User: I want to understand what a small protein binder must do to hold this target, an addiction module antidote protein from bacteria. The site mixes greasy, aromatic helix surface with lysines, glutamates and a flexible-looking N-terminal loop. How does one side chain set satisfy all of that?
Target: MEKIKLTAYDAAEFLGTEKLQKGYLDYVAKEGTPEELIEAIKTVARAKGMSKTAKETGISRSGLYKALSPDGNPTIDTLIKIAKSIGYNLNISFSPIKTNC
Starting binder: SKKIESASLRPYRDSDGETVYEAYVRFEDGSERELMRIEIEYVDTPELYEELARAVREAMRESKDVDELAYRILFAAERILRKRLRAQ

In silico complex, binder last:
Amino acid sequence: MEKIKLTAYDAAEFLGTEKLQKGYLDYVAKEGTPEELIEAIKTVARAKGMSKTAKETGISRSGLYKALSPDGNPTIDTLIKIAKSIGYNLNISFSPIKTNC
Amino acid sequence: SKKIESASLRPYRDSDGETVYEAYVRFEDGSERELMRIEIEYVDTPELYEELARAVREAMRESKDVDELAYRILFAAERILRKRLRAQ
């Protein structure tokens, strides 16, 4: 039995500038699922330094990886802290659902 | 600043005979830049190659600069690869 080994990657390696990191985050926030957004945040945190993120949030490195994993369920507070540690304010807004009945 | 001529996906074999897919951009001055590399150690499939190649072409059509091209390819590749890994 064979398995595809995918080593794409470290995706953080390809996001080497703040311009790329910001563009990727904005694009995934607009076009991605919540899971994809969490993964994008993890990638940018890794690009900037997960140890630095851990210090600034007060969350352990292992806790950060767990919270930002595909099966993670981070709180909004956790996401705000992580976003701030990587240089962003997380802004949340609401738009009405179109209701044509 | 360099103008993009094209973006493509190309296969090559490493020293162990395994297939590597490289997404790259070619600039009008003939220079190239690697955007993403995927190593296929065990099994590669024509369907995976075609999905990735299509994603590169779509990103090229939608992007206005190299930065946008890079993160559009990254987003599409991540989505394709996650789907394939779950299917295994």
């Amino acid at each position: 039995m064979e398995k595809i080994k995918l080593t794409a990657y470290d995706a953080a390696e390809f996001l080497g500038t703040e311009k790329l990191q910001k563009g990727y985050l904005d694009y995934v926030a607009k076009e991605g699922t919540p899971e994809e957004l969490i993964e994008a945040i993890k990638t940018v945190a890794r690009a900037k330094g997960m140890s630095k993120t851990a210090k600034e949030t007060g969350i352990s490195r292992s806790g950060l990886y767990k919270a930002l994993s595909p099966d993670g369920n981070p709180t909004i507070d956790t996401l705000i802290k992580i976003a701030k540690s990587i240089g962003y304010n997380l802004n949340i807004s609401f738009s009405p659902i179109k209701t044509n009945c | 600043s360099k103008k993009i001529e094209s973006a493509s996906l190309r296969p090559y074999r490493d020293s162990d005979g395994e297939t590597v897919y490289e997404a790259y951009v070619r600039f009008e001055d003939g220079s190239e830049r690697e955007l993403m590399r995927i190593e296929i150690e065990y099994v590669d499939t024509p369907e995976l190659y075609e999905e990735l190649a299509r994603a590169v072409r779509e990103a090229m059509r939608e992007s206005k600069d190299v930065d946008e091209l890079a993160y559009r390819i990254l987003f599409a590749a991540e989505r394709i690869l996650r789907k394939r890994l779950r299917a295994q």

Model: By splitting the work. The target's Y24, Y27, F14 and L20 offer nonpolar surface, K5 and K19 carry positive charge, and E13, E31, E36 and E39 carry negative charge. In the starting model, the binder's long second helix covers the tyrosines with Y71, L74 and F75, while its strand and nearby loop run along the target's residues 2 to 7. Every structure and every outcome here is computed, and nothing has been measured in a laboratory.

User: Start with one substitution, R to Y at position 72. This arginine sits on the binder's second helix and touches the target's Y27. Would another ring do better there?

Model: The mutant ranks lower, so R72 stays. Arginine hydrogen-bonds to Y27 and lies against it; with tyrosine, the model finds no placement it trusts, so the new contacts can't be read. One inference is that the lost positive charge matters beside a target surface rich in glutamate.

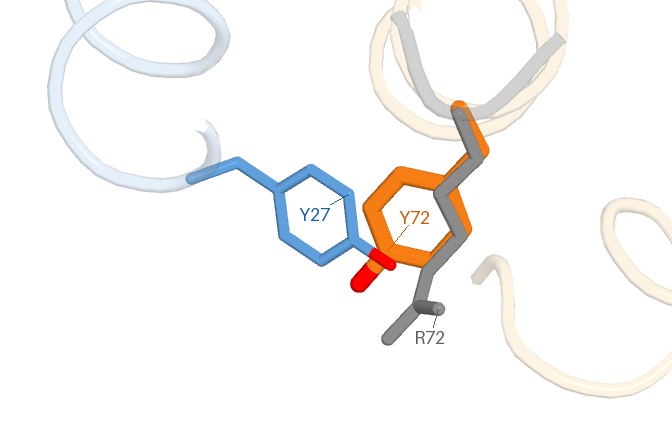
In this close-up of R72Y, the old side chain is gray, the new one orange and the target's Y27 blue. Here and below, any dashes link polar atoms that lie close in one sampled model; the discussion ignores those that don't recur across predictions.

User: Next, four together: E to R at position 41 and Y to A at position 42, both in the loop, plus A to L at position 70 and Y to F at position 71 on the second helix. E41 pairs with the target's K5, so what happens?

Model: This mutant ranks higher and becomes the best design so far, carrying all four substitutions. It gives up the E41–K5 salt bridge and most of what Y42 touched on E2, K3 and K5. On the helix, F71 keeps G23, Y24 and Y27 and adds L15 and L20, while L70 lightly touches F14 and L20. Added nonpolar cover may be the reason, but the four changes can't be separated.

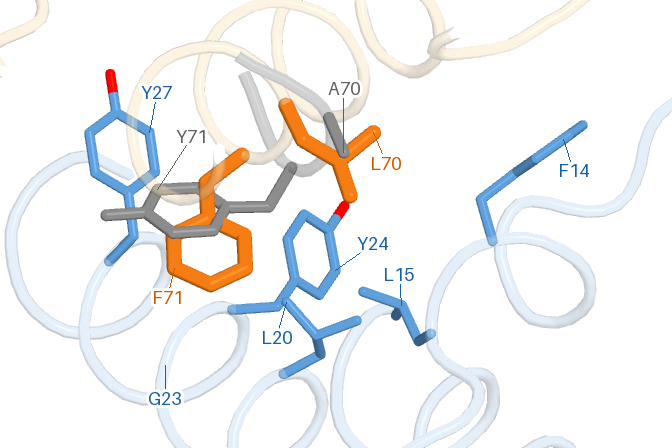
Y71F and A70L are shown with the target's F14, L15, L20, G23, Y24 and Y27.

User: From there, try R to L at position 41, F to Q at position 71, R to H at position 79 and L to I at position 81. Position 79 faces the target's E36, and position 81 faces L6.

Model: The calculation strongly disfavors this one, and none of the four is kept. Before the change, F71 covers the tyrosine patch, R79 forms a salt bridge with E36 and L81 rests on L6. Afterwards the predicted complex is too uncertain to interpret. Polar glutamine is a poor match for the nonpolar surface under position 71, which may contribute, though no single change can be blamed.

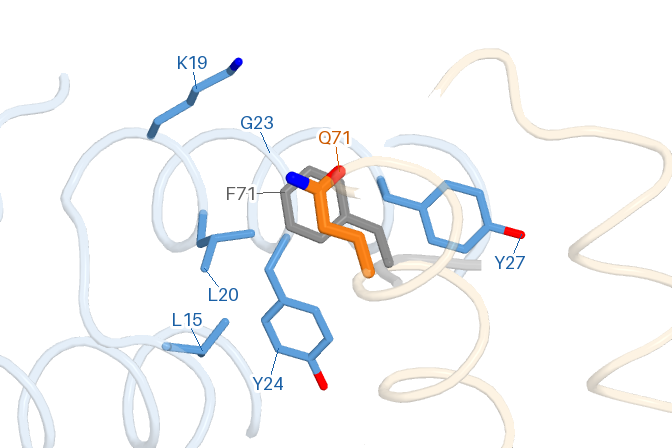
F71Q is shown with the target's L15, K19, L20, G23, Y24 and Y27.

User: What about two quieter substitutions, I to V at position 38 on the strand and D to N at position 44 in the loop?

Model: That pair is favored, and both join the best design so far. V38 still rests on the target's Y9, as I38 did, and position 44 has no steady contact either way. The differences appear elsewhere: R37 now pairs with E13 and lies on F14, and E39 gains a backbone-to-backbone hydrogen bond with A8, while D67 loses L20 and L81 loses L6. The contacts don't say which substitution is responsible.

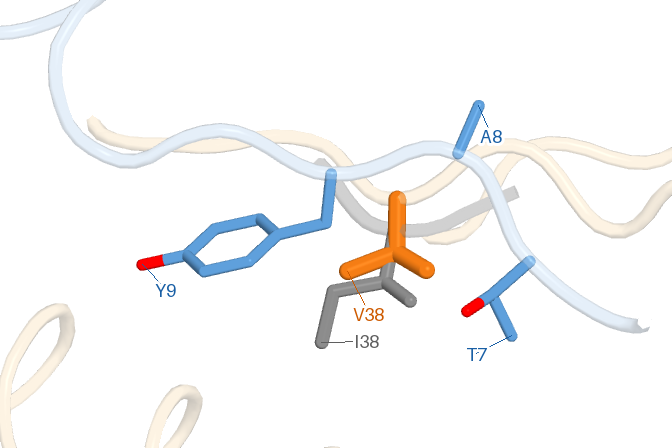
I38V is shown with the target's T7, A8 and Y9.

User: Now R to Q at position 41, D to Q at position 67, L to F at position 74 and F to Y at position 75. D67 pairs with the target's K19, and the last two sit in the middle of the helix contact.

Model: It ranks far lower, so all four revert. L74 had been nestled among Y9, A11, F14, L15 and Y24, and F75 among Y27, V28, E31, G32 and E36. The mutant yields no dependable arrangement to compare. Replacing D67 removes a negative charge that faced K19, a plausible cost, but the bundle hides each share.

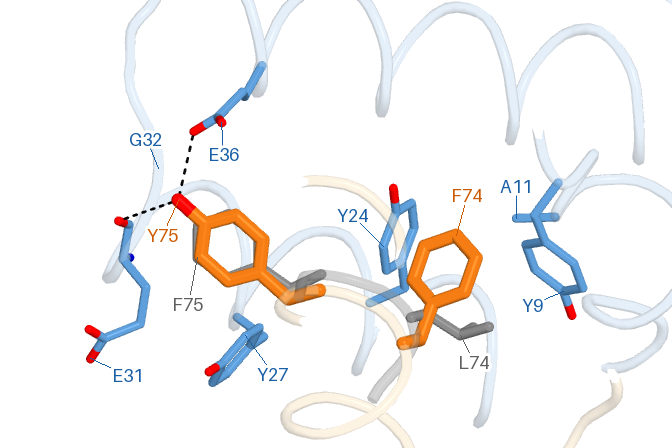
F75Y and L74F are shown with the target's Y9, A11, Y24, Y27, E31, G32 and E36.

User: Then isolate the loop: only R to V at position 41. The arginine currently lies against the target's L6 and T7.

Model: Alone, this substitution ranks lower, and R41 remains. Valine keeps T7 and forms a backbone-to-backbone hydrogen bond with L6, so the local picture isn't obviously poor. Elsewhere, D67 gains L20, but R37 loses its salt bridge with E13 and A77 loses Y9. Losing that charge pair may outweigh the gains.

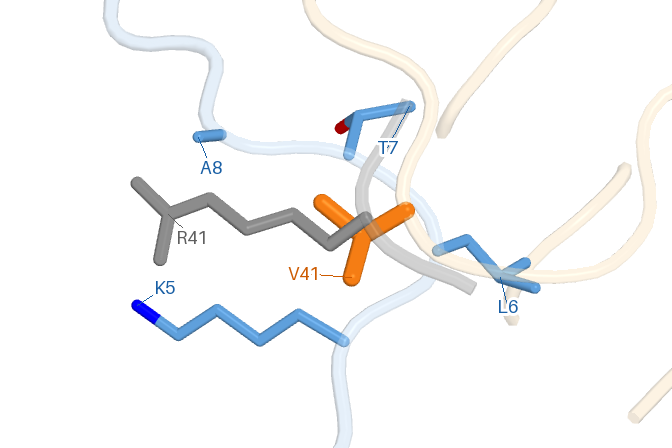
R41V is shown with the target's K5, L6, T7 and A8.

User: Consider D to N at position 14, M to A at position 36, A to Y at position 42 and R to K at position 82. That trims a side chain resting on Y9 and F14, and puts a ring back in the loop.

Model: The outcome is level with the best design so far, which therefore stands unchanged. A36 keeps only a light touch on F14, and K82 only a light one on E39. Meanwhile Y42 settles on I4 and K5. Gains and losses may cancel, but the contacts can't prove it; position 14 touches nothing steadily in either version.

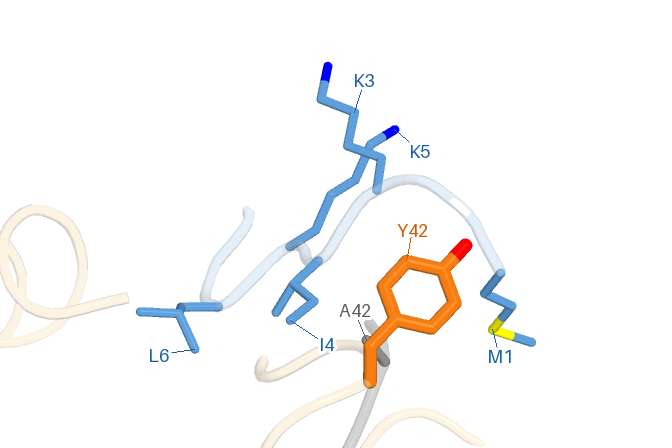
A42Y is shown with the target's M1, K3, I4, K5 and L6.

User: Back to the helix: R to D at position 72 with F to L at position 75. One flips a charge, and the other swaps a ring for a smaller nonpolar side chain.

Model: The mutant is strongly disfavored, and neither change is kept. D72 still touches Y27 and even hydrogen-bonds to it, so that contact isn't what's missing. L75 retains only E36, losing Y27, V28, E31 and G32. Leucine's smaller, non-aromatic side chain probably covers less, though the charge flip at 72 may also hurt.

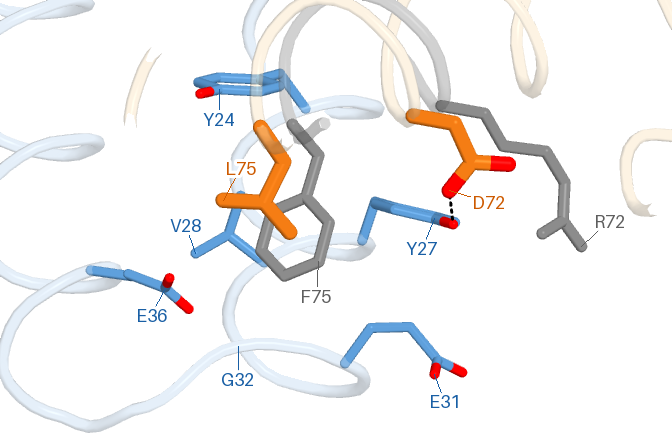
F75L and R72D are shown with the target's Y24, Y27, V28, E31, G32 and E36.

User: How about R to L at position 37, F to N at position 71, R to K at position 79 and R to Y at position 82? Three arginines go, though one becomes another positive residue.

Model: Again it ranks far lower, and the best design so far is untouched. The starting contacts were R37 with E13 and F14, F71 with L20, G23, Y24 and Y27, R79 with E36, and R82 with E39. No trustworthy replacement pose emerges. Asparagine is polar where phenylalanine met nonpolar surface, a likely but unproven part of the loss.

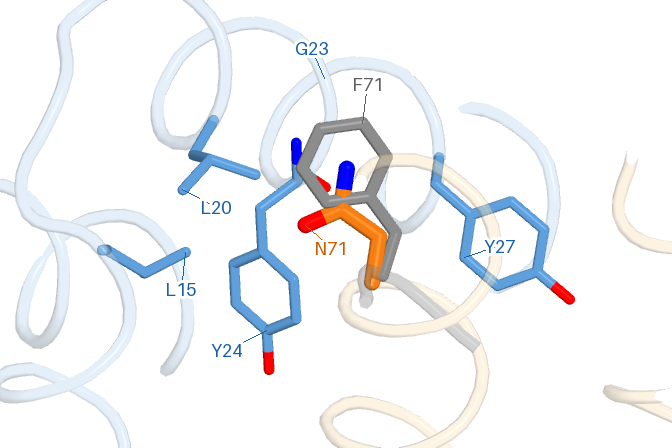
F71N is shown with the target's L15, L20, G23, Y24 and Y27.

User: A single one: A to L at position 77, on the helix beside the target's Y9. Does more nonpolar bulk help?

Model: No, it ranks lower and A77 is retained. L77 still rests on Y9, and L81 recovers L6. But R37 loses both E13 and F14, and E39 loses its backbone link to A8. The larger side chain may push the strand side out of register with the target, which is an inference from those losses.

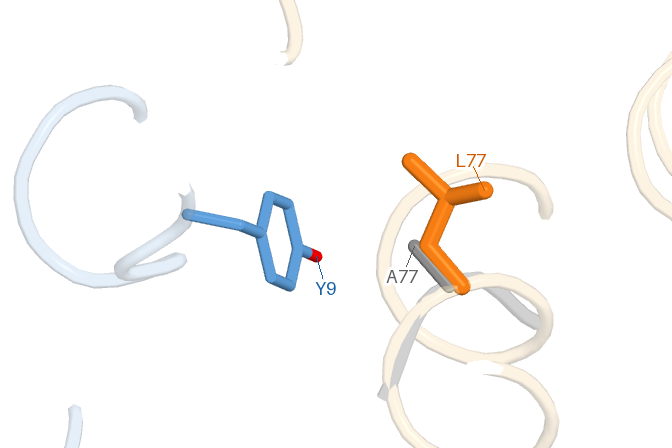
A77L is shown with the target's Y9.

User: On the strand, I to V at position 40, which only grazes the target's T7?

Model: This substitution is favored, and V40 is carried forward. It grazes L6 as well as T7, a small local change. R41 also moves onto K5, which puts two positive charges close together, normally unhelpful. The listed contacts don't really explain the improvement.

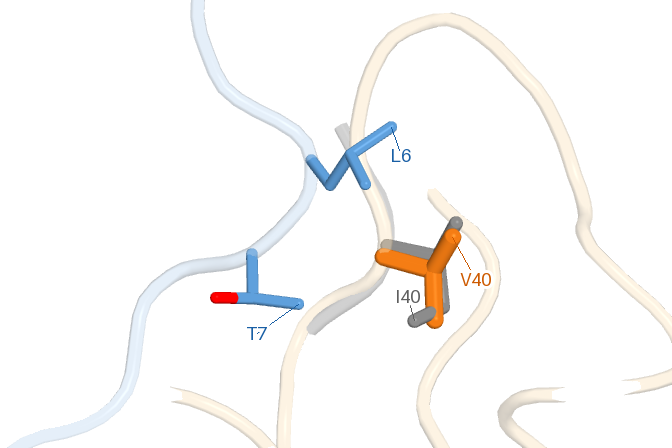
I40V is shown with the target's L6 and T7.

User: And Q to Y at position 88, at the binder's C-terminal end, where glutamine lightly touches the target's K3?

Model: It makes no real difference, so Q88 stays. Tyrosine finds no lasting partner there. R41 reaches L6 and R82 forms a salt bridge with E39, yet the predicted ranking doesn't move. This end seems tolerant of the swap.

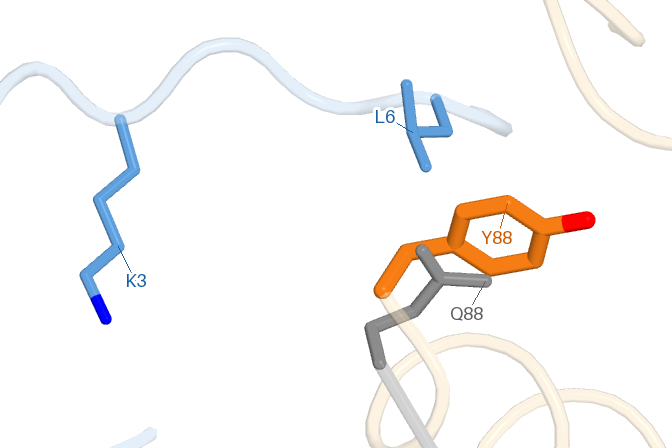
Q88Y is shown with the target's K3 and L6.

User: Two strand substitutions next: R to Y at position 37 and E to V at position 39. R37 pairs with E13, and E39 bonds through its backbone to A8.

Model: Together they rank lower, and both are dropped. Y37 keeps F14 but can't form the salt bridge with E13. V39 keeps the backbone bond and adds packing on A8, so the lost charge pair at 37 is the likelier weakness, though the two weren't tested apart. R41 also leaves K5.

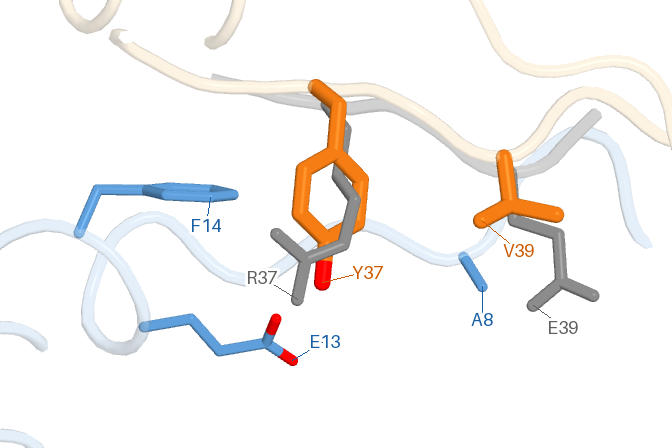
R37Y and E39V are shown with the target's A8, E13 and F14.

User: What does R to P at position 79 do, in the middle of the helix and opposite the target's E36?

Model: It is disfavored, and R79 stays. Proline loses both the packing and the salt bridge with E36. R72 regains its bond to Y27 and R82 pairs with E39, but E39 of the binder loses A8. Proline also tends to disrupt helices, so the loss may go beyond the missing charge.

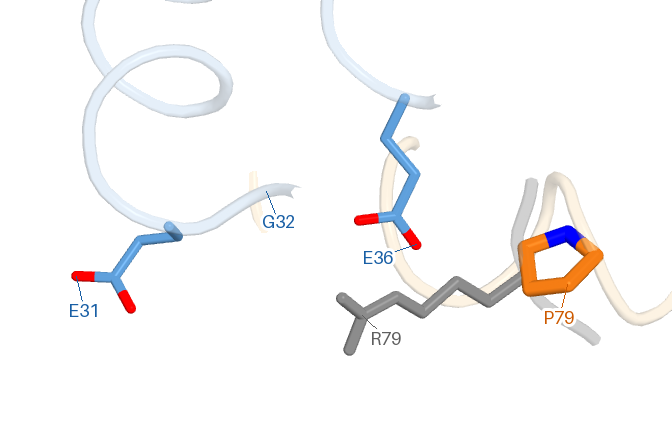
R79P is shown with the target's E31, G32 and E36.

User: Now E to D at position 18, on a strand with no steady target contact. The charge is the same and the side chain shorter.

Model: The mutant ranks higher, and D18 enters the best design so far. Aspartate hydrogen-bonds to T7 and rests on it. Nearby, T45 meets the target's E2, and E47 bonds to E2 through its own backbone, despite their like charges. L74 loses a backbone bond to Y9. The new T7 contact is a reasonable explanation, since this substitution was made alone.

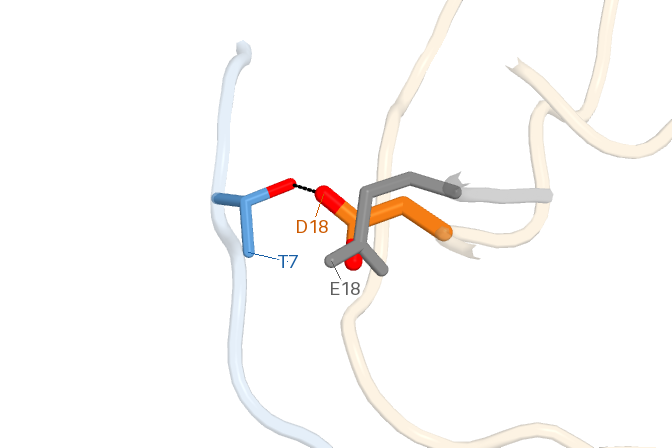
E18D is shown with the target's T7.

User: Finally, L to A at position 70 with F to L at position 75?

Model: That ranks lower, so L70 and F75 both stay. A70 loses L20, and L75 keeps Y27 and E36 but not V28, E31 or G32. Less nonpolar cover fits the result, although the pair can't be split. M36 also loses F14, and E78 trades its bond to Y9 for a like-charge approach to E39.

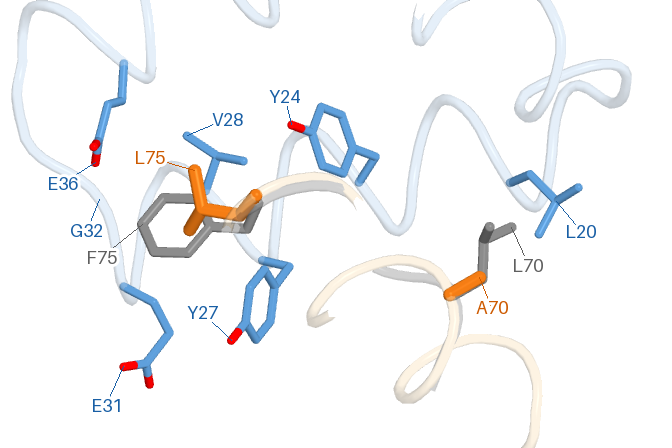
F75L and L70A are shown with the target's L20, Y24, Y27, V28, E31, G32 and E36.

User: So which design ends on top, and what does this target want from a binder?

Model: The best overall is the E18D mutant, which also carries V38, V40, R41, A42, N44, L70 and F71. It is predicted to rank far above the starting design.
Final binder: SKKIESASLRPYRDSDGDTVYEAYVRFEDGSERELMRVEVRAVNTPELYEELARAVREAMRESKDVDELLFRILFAAERILRKRLRAQ

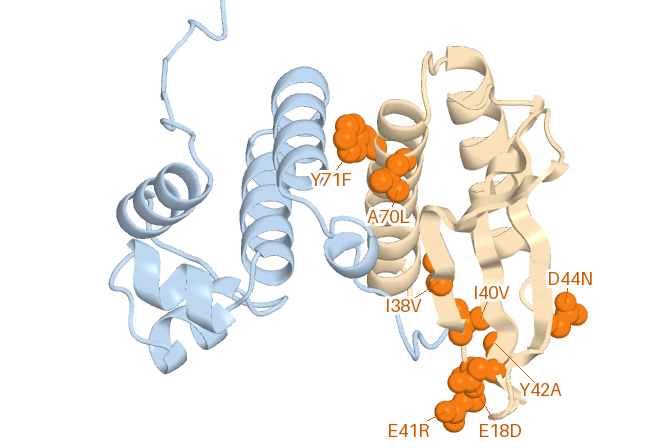
The whole final complex shows the target in pale blue and the binder in pale orange, with side chains that differ from the start as orange spheres.

The predictions favor a nonpolar helix face against L20, Y24 and Y27: phenylalanine at 71 and 75, leucine at 70 and 74. Polar side chains at 71 appear only in mutants that rank far lower, and leucine at 75 only in ones that rank lower, but always alongside other changes.

Around that face, they favor arginine. At 72, tyrosine alone ranks lower; at 79, opposite E36, so does proline. R37 answers E13, and its replacements appear only in losing combinations. At 41, valine alone ranks lower than arginine, even though K5 is close by.

Along the N-terminal loop, aspartate at 18 suits T7, valine at 40 is favored for reasons the contacts leave unclear, and the strand's backbone bonds near T7 and A8 look worth preserving. Position 77 should stay small, while 88 accepts glutamine or tyrosine equally. Above all, avoid polar groups against the tyrosine patch, proline within the helix, and extra bulk facing Y9 at 77. These are leanings of a calculation, and whether any of these designs truly binds remains unknown.